The target is a DUF1801 domain-containing protein from Pseudomonadota.

Target sequence: MTAPGVDALLRSVADGKLRQDCYFLVKLMQNVVGEPARVCGDSVLGFGSRPGRAAGAEGDFRLGFAPRRNEITLYLGGGLEGLETIVARLGKYRAGKACLHLKGLDGINPTVLQQLLVEANARARAG

Starting nanobody, numbered sequentially along its chain: QVQLVESGGGLVQAGGSLRLSCAASGSSFSNLVMGWYRQAPGKQRDFLAVILLDGSTEYADSVKGRFTISRDNAKNTAYLQMNSLKVEDTAVYYCAALSLRGRIKRYWGQGTQVTVSS

This is the structural model for those sequences.
């Protein structure tokens, strides 16, 4: 059994609108982090590495996302604490324990999304 | 509001080529992420290609190497060059725009029919 690569994971997204959104998000996160995507676990596209984590360890990324059947789950390496003011301006989302669930990118403020990712990346780098 | 109008569809023999055009109006084209989709009867609308604001492109495996998405910002138009067409490519082709001005919104054209005969 072979874990999928980045291209394979993105091609597995059945909803074409969601897949287009995922391609946009890959580019955005790569630009913010300065590193290409890699597959983390079975279904997460991760960007960057975190201090104090072994290479390839669980959660060894600063930003990431997972395409789901009907949504995209954003993973912010340092969690959501301290980001509440930015997240409040994001648009349509559902907060999870340490993640944000988006019904695709419709209704999202792209400037706020970029601000969120920049701040989350910086916090994840600092540890 | 963004309006999208596809053109260039029609009947073509297998192995032939067509170029589809998607004229956009109603918003700045420079803020639109453009894409192409298709839908065969009784099937879901399938992703084919996207061109991002920086000109980078991504394709579905089924069309990679045969189809090319491009854009001309001066003409507010996106294109889909379709080469080596197969009967399986027969579908209604839709242009899509993801608008980044303000909150992200998605717009669709009315579609253009492409029929590939053997």
């Amino acid at each position: 059994m072979t874990a999928p690569g980045v291209d394979a994971l993105l091609r597995s997204v059945a909803d074409g609108k969601l897949r287009q959104d995922c391609y946009f998000l890959v580019k955005l996160m790569q630009n913010v982090v300065g590193e290409p995507a890699r597959v983390c676990g079975d279904s997460v596209l991760g960007f960057g590495s975190r201090p104090g984590r072994a290479a390839g360890a669980e959660g060894d990324f600063r930003l990431g996302f997972a395409p789901r059947r009907n949504e995209i789950t954003l993973y912010l390496g340092g969690g959501l604490e301290g980001l509440e003011t930015i997240v409040a301006r994001l648009g349509k989302y559902r907060a999870g324990k340490a993640c944000l669930h988006l019904k695709g990118l419709d209704g999202i403020n792209p400037t706020v999304l970029q601000q969120l990712l920049v701040e989350a990346n910086a916090r994840a780098r600092a540890g | 509001q963004v309006q999208l109008v596809e053109s260039g569809g029609g009947l073509v023999q297998a192995g032939g080529s067509l170029r589809l055009s998607c004229a956009a109006s109603g918003s700045s084209f420079s803020n639109l992420v453009m894409g192409w989709y298709r839908q065969a009867p009784g099937k879901q609308r399938d992703f084919l290609a996207v061109i991002l604001l920086d000109g980078s492109t991504e394709y579905a495996d089924s069309v990679k190497g045969r189809f090319t998405i491009s854009r001309d910002n001066a003409k507010n138009t996106a294109y889909l060059q379709m080469n080596s067409l197969k009967v399986e490519d027969t579908a209604v082709y839709y242009c899509a725009a993801l608008s980044l001005r303000g909150r992200i919104k998605r717009y669709w054209g009315q579609g253009t029919q492409v029929t590939v005969s053997s």

All complexes described here are computer models, so every binding outcome is predicted rather than measured.

The first mutant is p.Ile104Leu. In the binder's CDR3 loop, Ile104 rests against target Leu105, Ile108 and Pro110, and its backbone hydrogen-bonds to those of target Gly107 and Ile108. The variant is predicted to behave as a severely compromised binder. No reliable bound arrangement emerges. Since leucine matches isoleucine in size, the position of the side-chain branch probably matters. The starting design remains the parent sequence.

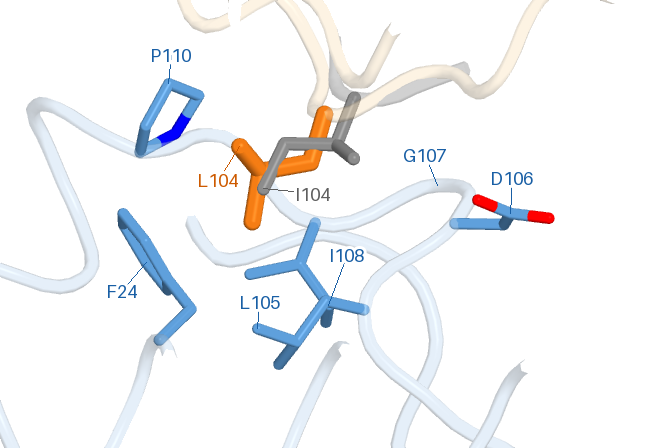
The site of p.Ile104Leu, with the old side chain gray, the new one orange and target residues, including Leu105, Ile108 and Pro110, blue. In every panel, a dashed line is a polar contact in that particular model; the text follows the consensus of the predictions, so the two can differ.

The edit p.Arg106Tyr replaces a CDR3 arginine that forms salt bridges with target Asp21 and Asp106, hydrogen-bonds to Gln20 and lies against Lys17. Once it is made, the binder is expected to grip far more loosely than the parent sequence. Its placement becomes uncertain, plausibly because a neutral ring cannot balance the aspartates' charges.

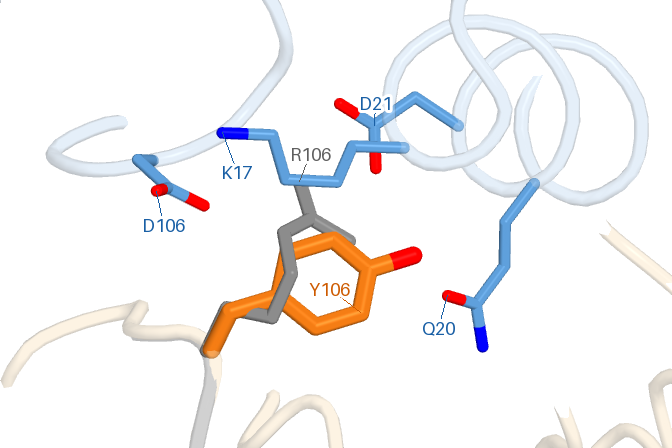
The edit p.Arg106Tyr, overlaid on the parent pose beside target Lys17, Gln20, Asp21 and Asp106.

In CDR2, p.Leu52Tyr changes a leucine that touches target Lys27. Swapped into the parent sequence, it greatly impairs predicted binding. The model gives no trustworthy contacts for tyrosine. One possibility is that its hydroxyl would be crowded or buried without a partner against the target helix.

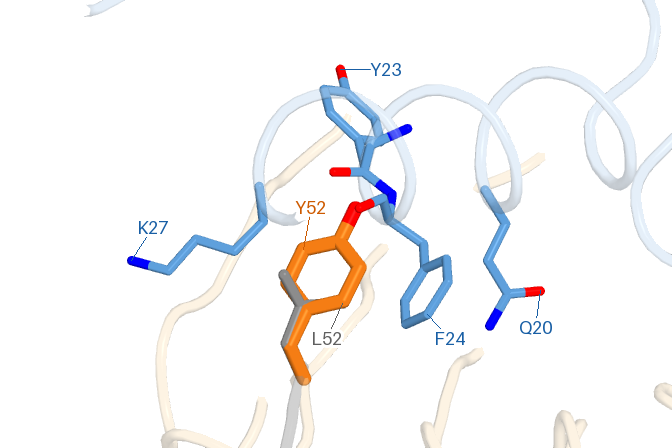
The edit p.Leu52Tyr, overlaid on the parent pose near target Tyr23, Phe24 and Lys27.

The mutant p.Leu52Arg + p.Glu58Asn + p.Leu98Gln alters the residues touching target Lys27 and Tyr23, respectively, and a CDR3 leucine that grazes target Gln20, Asp21 and Asp106. If these edits are applied, computed binding goes down sharply. The complex is poorly defined. Arginine may repel target Lys27, but its effect cannot be separated from the others.

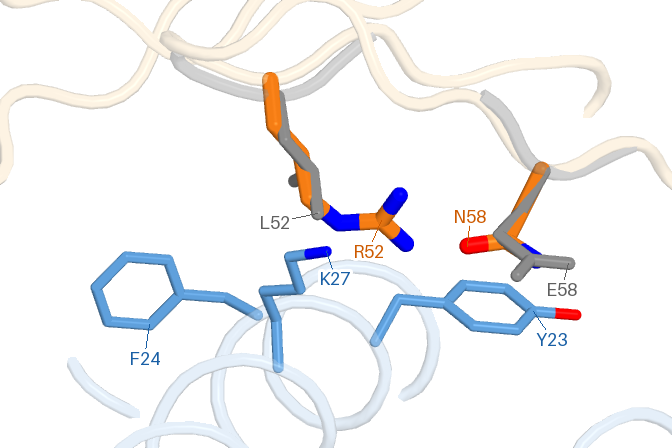
The edits p.Leu52Arg + p.Glu58Asn, overlaid on the parent pose with target Tyr23, Phe24 and Lys27.

Next comes p.Leu52Phe + p.Gly102Arg + p.Arg103Tyr. In the parent sequence, Leu52 meets target Lys27, Gly102 brushes target Ile108 and Pro110, and Arg103 leans on target Gly107. In this mutant, predicted binding is greatly enhanced, and it becomes the parent sequence.

Phe52 spreads across target Tyr23, Phe24 and Lys27, Tyr103 covers target Gly107, Ile108 and Asn109, and Arg102 makes a backbone hydrogen bond with target Asn109. Elsewhere, binder Ser56 gains a hydrogen bond to target Lys27, binder Phe47 trades target Arg19 for Gln20, and binder Arg106 loses its hydrogen bond to that glutamine. The broad aromatic rings probably cover helix and loop more fully, although no single edit can be credited. The contrast with Tyr52 is consistent with an unwelcome hydroxyl there.

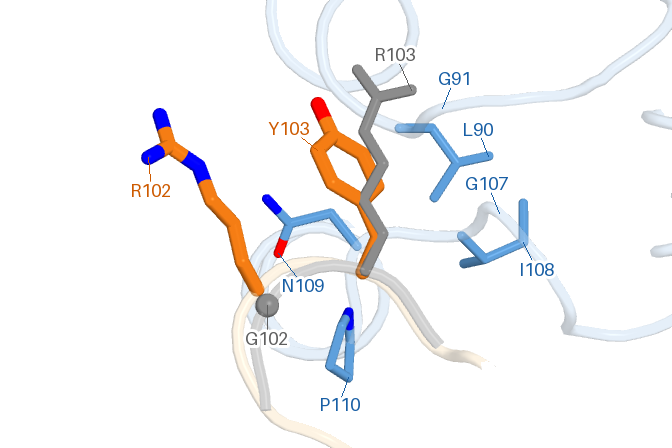
The edits p.Gly102Arg + p.Arg103Tyr, with target Gly107, Ile108, Asn109 and Pro110.

The pair p.Ser99Asp + p.Arg101Ser changes CDR3 residues that have no lasting contact with the target. The variant behaves as an improved binder in the model, and both edits are carried forward. Neither new residue engages the target steadily, though binder Tyr103 now reaches target Gly91 and binder Arg102 loses its bond to target Asn109. The contacts do not clearly explain the gain; reduced positive charge or altered loop shape may contribute.

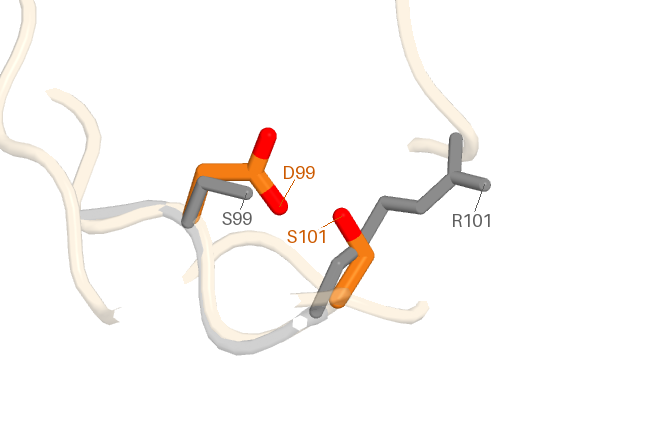
The edits p.Ser99Asp + p.Arg101Ser, with no target residue near enough to draw.

In p.Leu100Phe + p.Tyr103Arg, the outgoing leucine touches target Phe24, and the tyrosine spans target Gly91 and Gly107 through Asn109. With these edits made, the binder is predicted to hold the target far more loosely than the parent sequence does. Phe100 keeps target Phe24 and adds Pro110, but Arg103 retains only target Gly107, hydrogen-bonding to its backbone. Lost aromatic coverage is a likely cost, though added bulk at position 100 may also hurt.

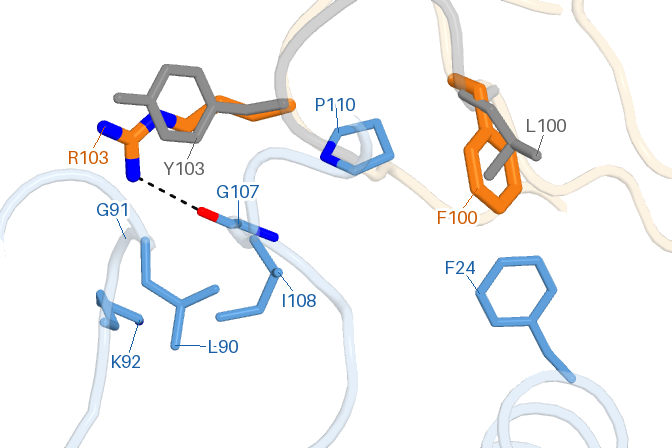
The edits p.Leu100Phe + p.Tyr103Arg, with target Phe24, Gly91, Gly107 and Pro110.

The mutant p.Leu100Met + p.Tyr103Phe revisits the same residues, which face target Phe24 and the target loops, respectively. Introduced into the parent sequence, the pair impairs modeled binding. Yet Phe103 keeps the tyrosine's partners, Met100 adds target Pro110, and binder Ile104 picks up target Asp106, so lost contacts are not the explanation. The tyrosine hydroxyl may be useful, or flexible methionine may cost more to immobilize than leucine.

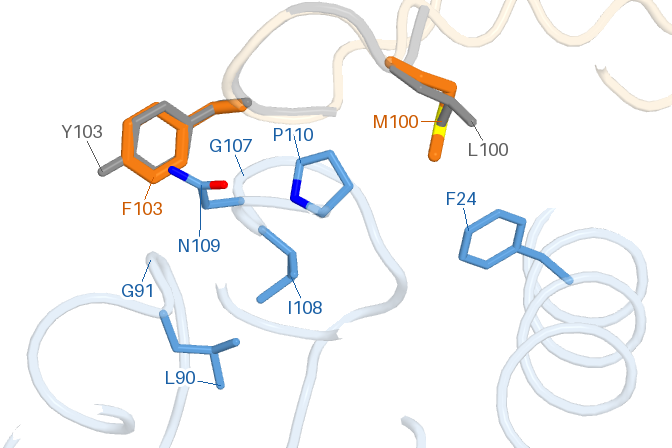
The edits p.Leu100Met + p.Tyr103Phe, with target Phe24, Gly91, Asn109 and Pro110.

The edit p.Ile104Phe replaces the isoleucine lying against target Leu105 and Pro110, whose backbone pairs with target Gly107 and Ile108. If it is applied, binding is expected to fall steeply. The ring contacts target Phe24, Leu105 and Ile108, but the residue's backbone bonds disappear. Binder Tyr103 gains hydrogen bonds to target Gly107 and Asn109 while leaving Gly91, and binder Arg106 loses its salt bridge to target Asp106. The larger side chain seems to push CDR3 out of alignment.

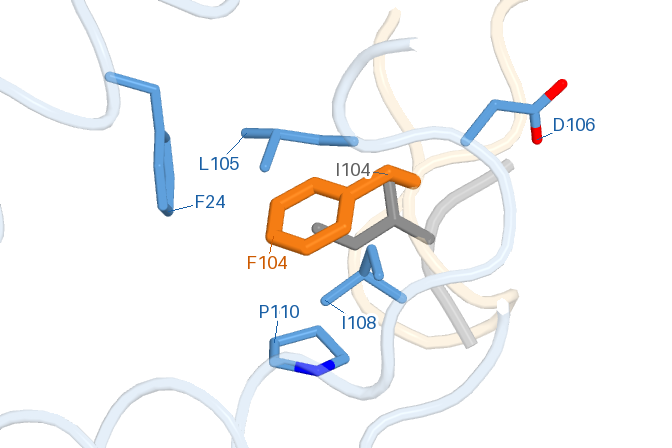
The edit p.Ile104Phe among target Phe24, Leu105, Asp106, Ile108 and Pro110.

With p.Leu100Arg, the leucine beside target Phe24 changes alone. Predicted binding of this mutant is greatly diminished, and no dependable complex results. A charged group probably suits this nonpolar patch poorly, since burying it means shedding water with little in return.

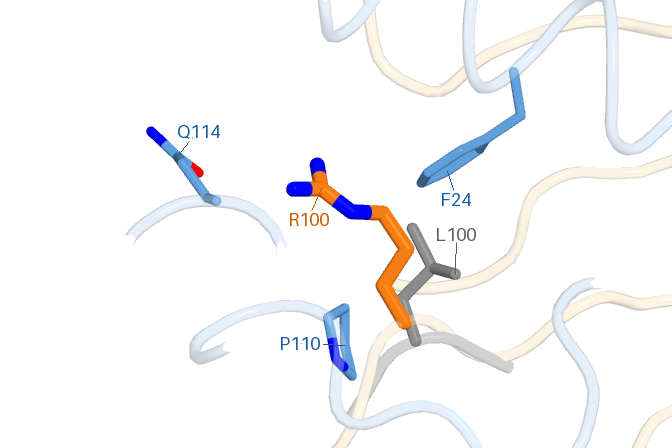
The edit p.Leu100Arg, overlaid on the parent pose near target Phe24, Pro110 and Gln114.

The combination p.Asp54Gly + p.Tyr103His + p.Ile104Val replaces the salt-bridge partner of target Lys27, the ring over target Gly107 through Asn109, and the side chain against target Leu105 and Pro110. The variant is modeled as a much poorer binder. Its position on the target is unresolved. Each edit shrinks a contacting residue, so losses of charge pairing and surface fit may add up.

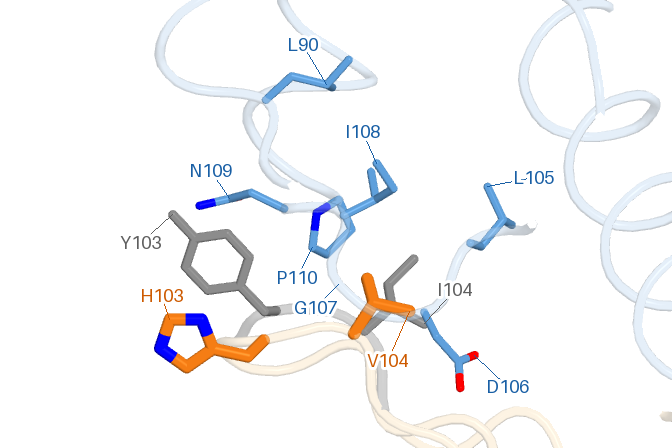
The edits p.Tyr103His + p.Ile104Val, overlaid on the parent pose along target Leu105 through Pro110.

The edit p.Arg102Gly restores the starting residue where arginine now only skims target Ile108, Asn109 and Pro110. Once it is made, the binder is expected to grip more tightly, and this mutant becomes the parent sequence. Glycine itself hardly meets the target, but binder Arg106 settles against target Asp106. Glycine's backbone freedom may let the loop seat better. An edit acquired within a favorable group can thus be worth undoing.

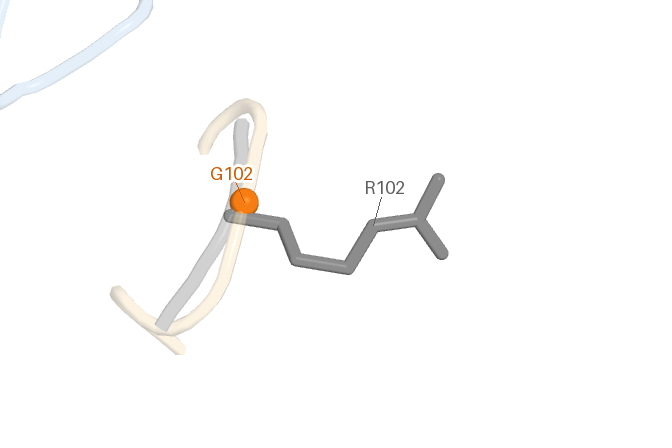
The edit p.Arg102Gly, with no target residue within drawing range.

In p.Ile104Gln, an amide replaces the hydrocarbon facing target Leu105 and Pro110. Placed in the parent sequence, it severely impairs computed binding. No convincing docked structure remains. Glutamine presumably supplies neither the nonpolar surface nor the branched shape that supports backbone pairing here.

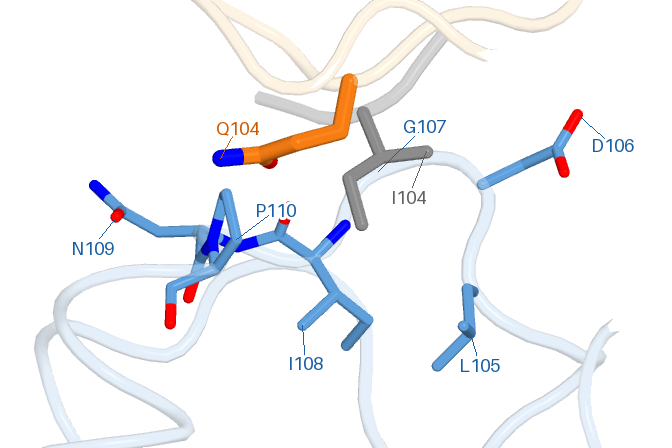
The edit p.Ile104Gln, overlaid on the parent pose beside target Leu105, Ile108 and Pro110.

The mutant p.Arg106Trp exchanges the arginine that adjoins target Lys17 and bridges target Asp21 and Asp106. If this edit is applied, predicted binding drops markedly. The binder cannot be placed with confidence. As with tyrosine, aromatic bulk appears to be no substitute for positive charge at this acidic site.

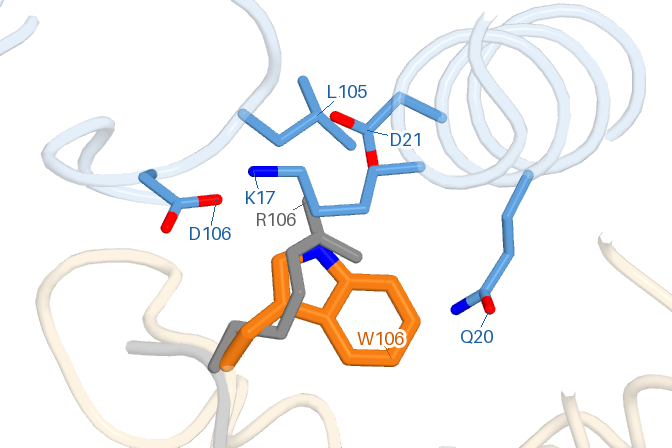
The edit p.Arg106Trp, overlaid on the parent pose near target Lys17, Asp21 and Asp106.

The edit p.Gly102Met adds a side chain where glycine lightly brushes target Ile108 and Pro110. For this mutant, modeled binding is diminished. Methionine makes only glancing contacts, and binder Arg106 loses its close fit against target Asp106. This mirrors Arg102 and suggests that a long side chain here disturbs the seating of CDR3.

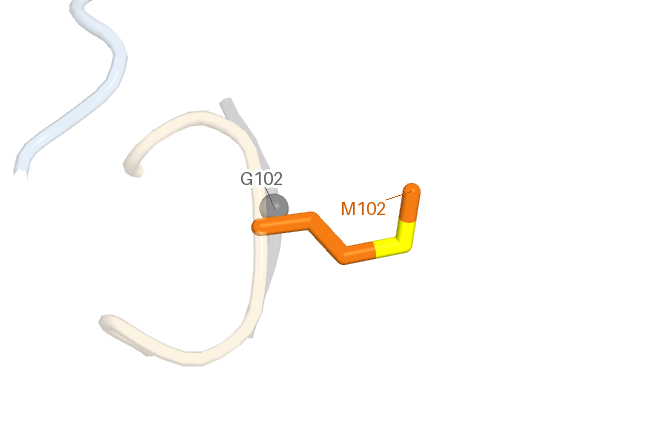
The edit p.Gly102Met, with no target residue close enough to show.

In p.Asn31Glu + p.Leu98Val + p.Tyr103Gln, the CDR1 asparagine has no persistent target partner, Leu98 grazes target Gln20, Asp21, Phe24 and Asp106, and Tyr103 covers the target loops. The variant is predicted to be a badly compromised binder, with no well-defined binding mode. Loss of the tyrosine ring is a plausible cause, but the other edits may share responsibility.

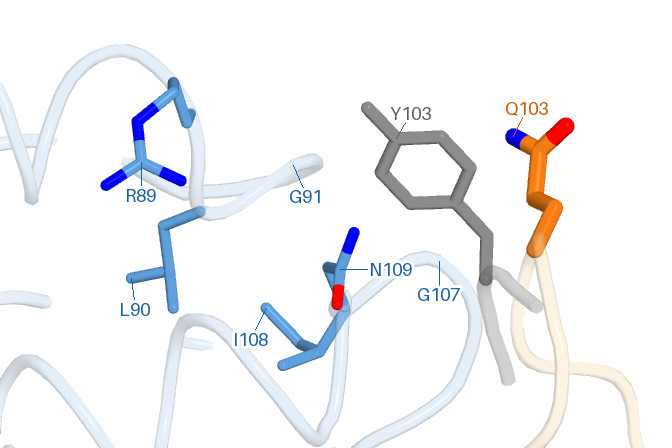
The edit p.Tyr103Gln, overlaid on the parent pose with target Gly91, Gly107, Ile108 and Asn109.

The CDR2 pair p.Glu58Met + p.Tyr59Asp changes a glutamate resting on target Tyr23 and a tyrosine that scarcely reaches it. Once both edits are made, the predicted grip is looser than that of the parent sequence. Met58 contacts target Tyr23, Val26 and Lys27, while Asp59 skims target Met1 and Tyr23. Binder Tyr37 gains contact with target Gln20, and binder Phe47 and Asp46 engage target Arg19, the aspartate through a salt bridge. These added contacts do not explain the decline, which may reflect a cost within the nanobody itself.

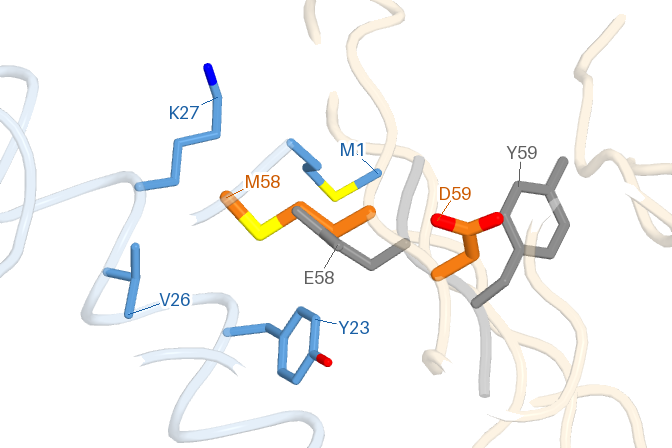
The edits p.Glu58Met + p.Tyr59Asp, with target Met1, Tyr23, Val26 and Lys27.

The best design overall is p.Leu52Phe + p.Ser99Asp + p.Arg101Ser + p.Arg103Tyr. It has a confidently modeled interface and is predicted to bind far better than the starting nanobody.

Final sequence: QVQLVESGGGLVQAGGSLRLSCAASGSSFSNLVMGWYRQAPGKQRDFLAVIFLDGSTEYADSVKGRFTISRDNAKNTAYLQMNSLKVEDTAVYYCAALDLSGYIKRYWGQGTQVTVSS

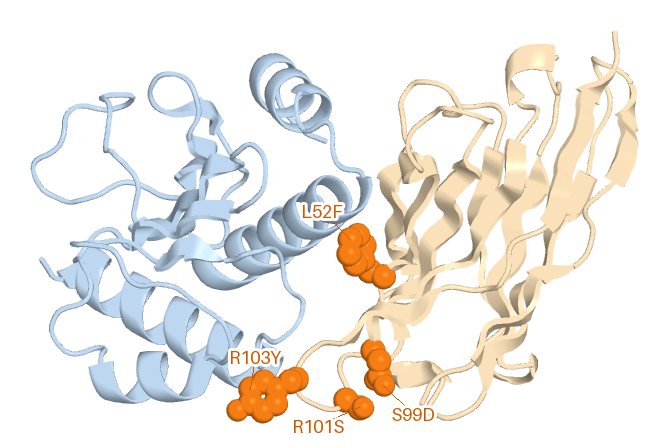
The whole final complex, with the target pale blue, the binder pale orange and side chains that differ from the start as orange spheres.

The predictions favor a binder that engages both the target's Gly16 to Lys27 helical face and its Leu105 to Pro110 segment. In CDR3, they call for isoleucine at 104 for nonpolar fit and backbone pairing, and arginine at 106 for target Asp21 and Asp106. They also favor leucine at 100 against target Phe24, glycine at 102 and, on the evidence of combined edits, tyrosine at 103 and the Asp99 and Ser101 pair.

In CDR2, the favored design lays Phe52 across the helix, with Asp54 and Ser56 bonding to target Lys27, Val50 on target Gln20 and Glu58 on target Tyr23. Framework residues Tyr37, Phe47 and Trp108 line the same helix, and binder Asp61 pairs with target Arg11, though no mutant tests these framework contacts.

The predictions argue against reshaping binder Ile104, putting aromatics at 106, tyrosine at 52, arginine at 100 or long side chains at 102. Extra contacts alone are a poor guide, since several mutants gain new partners and are still predicted to bind less well.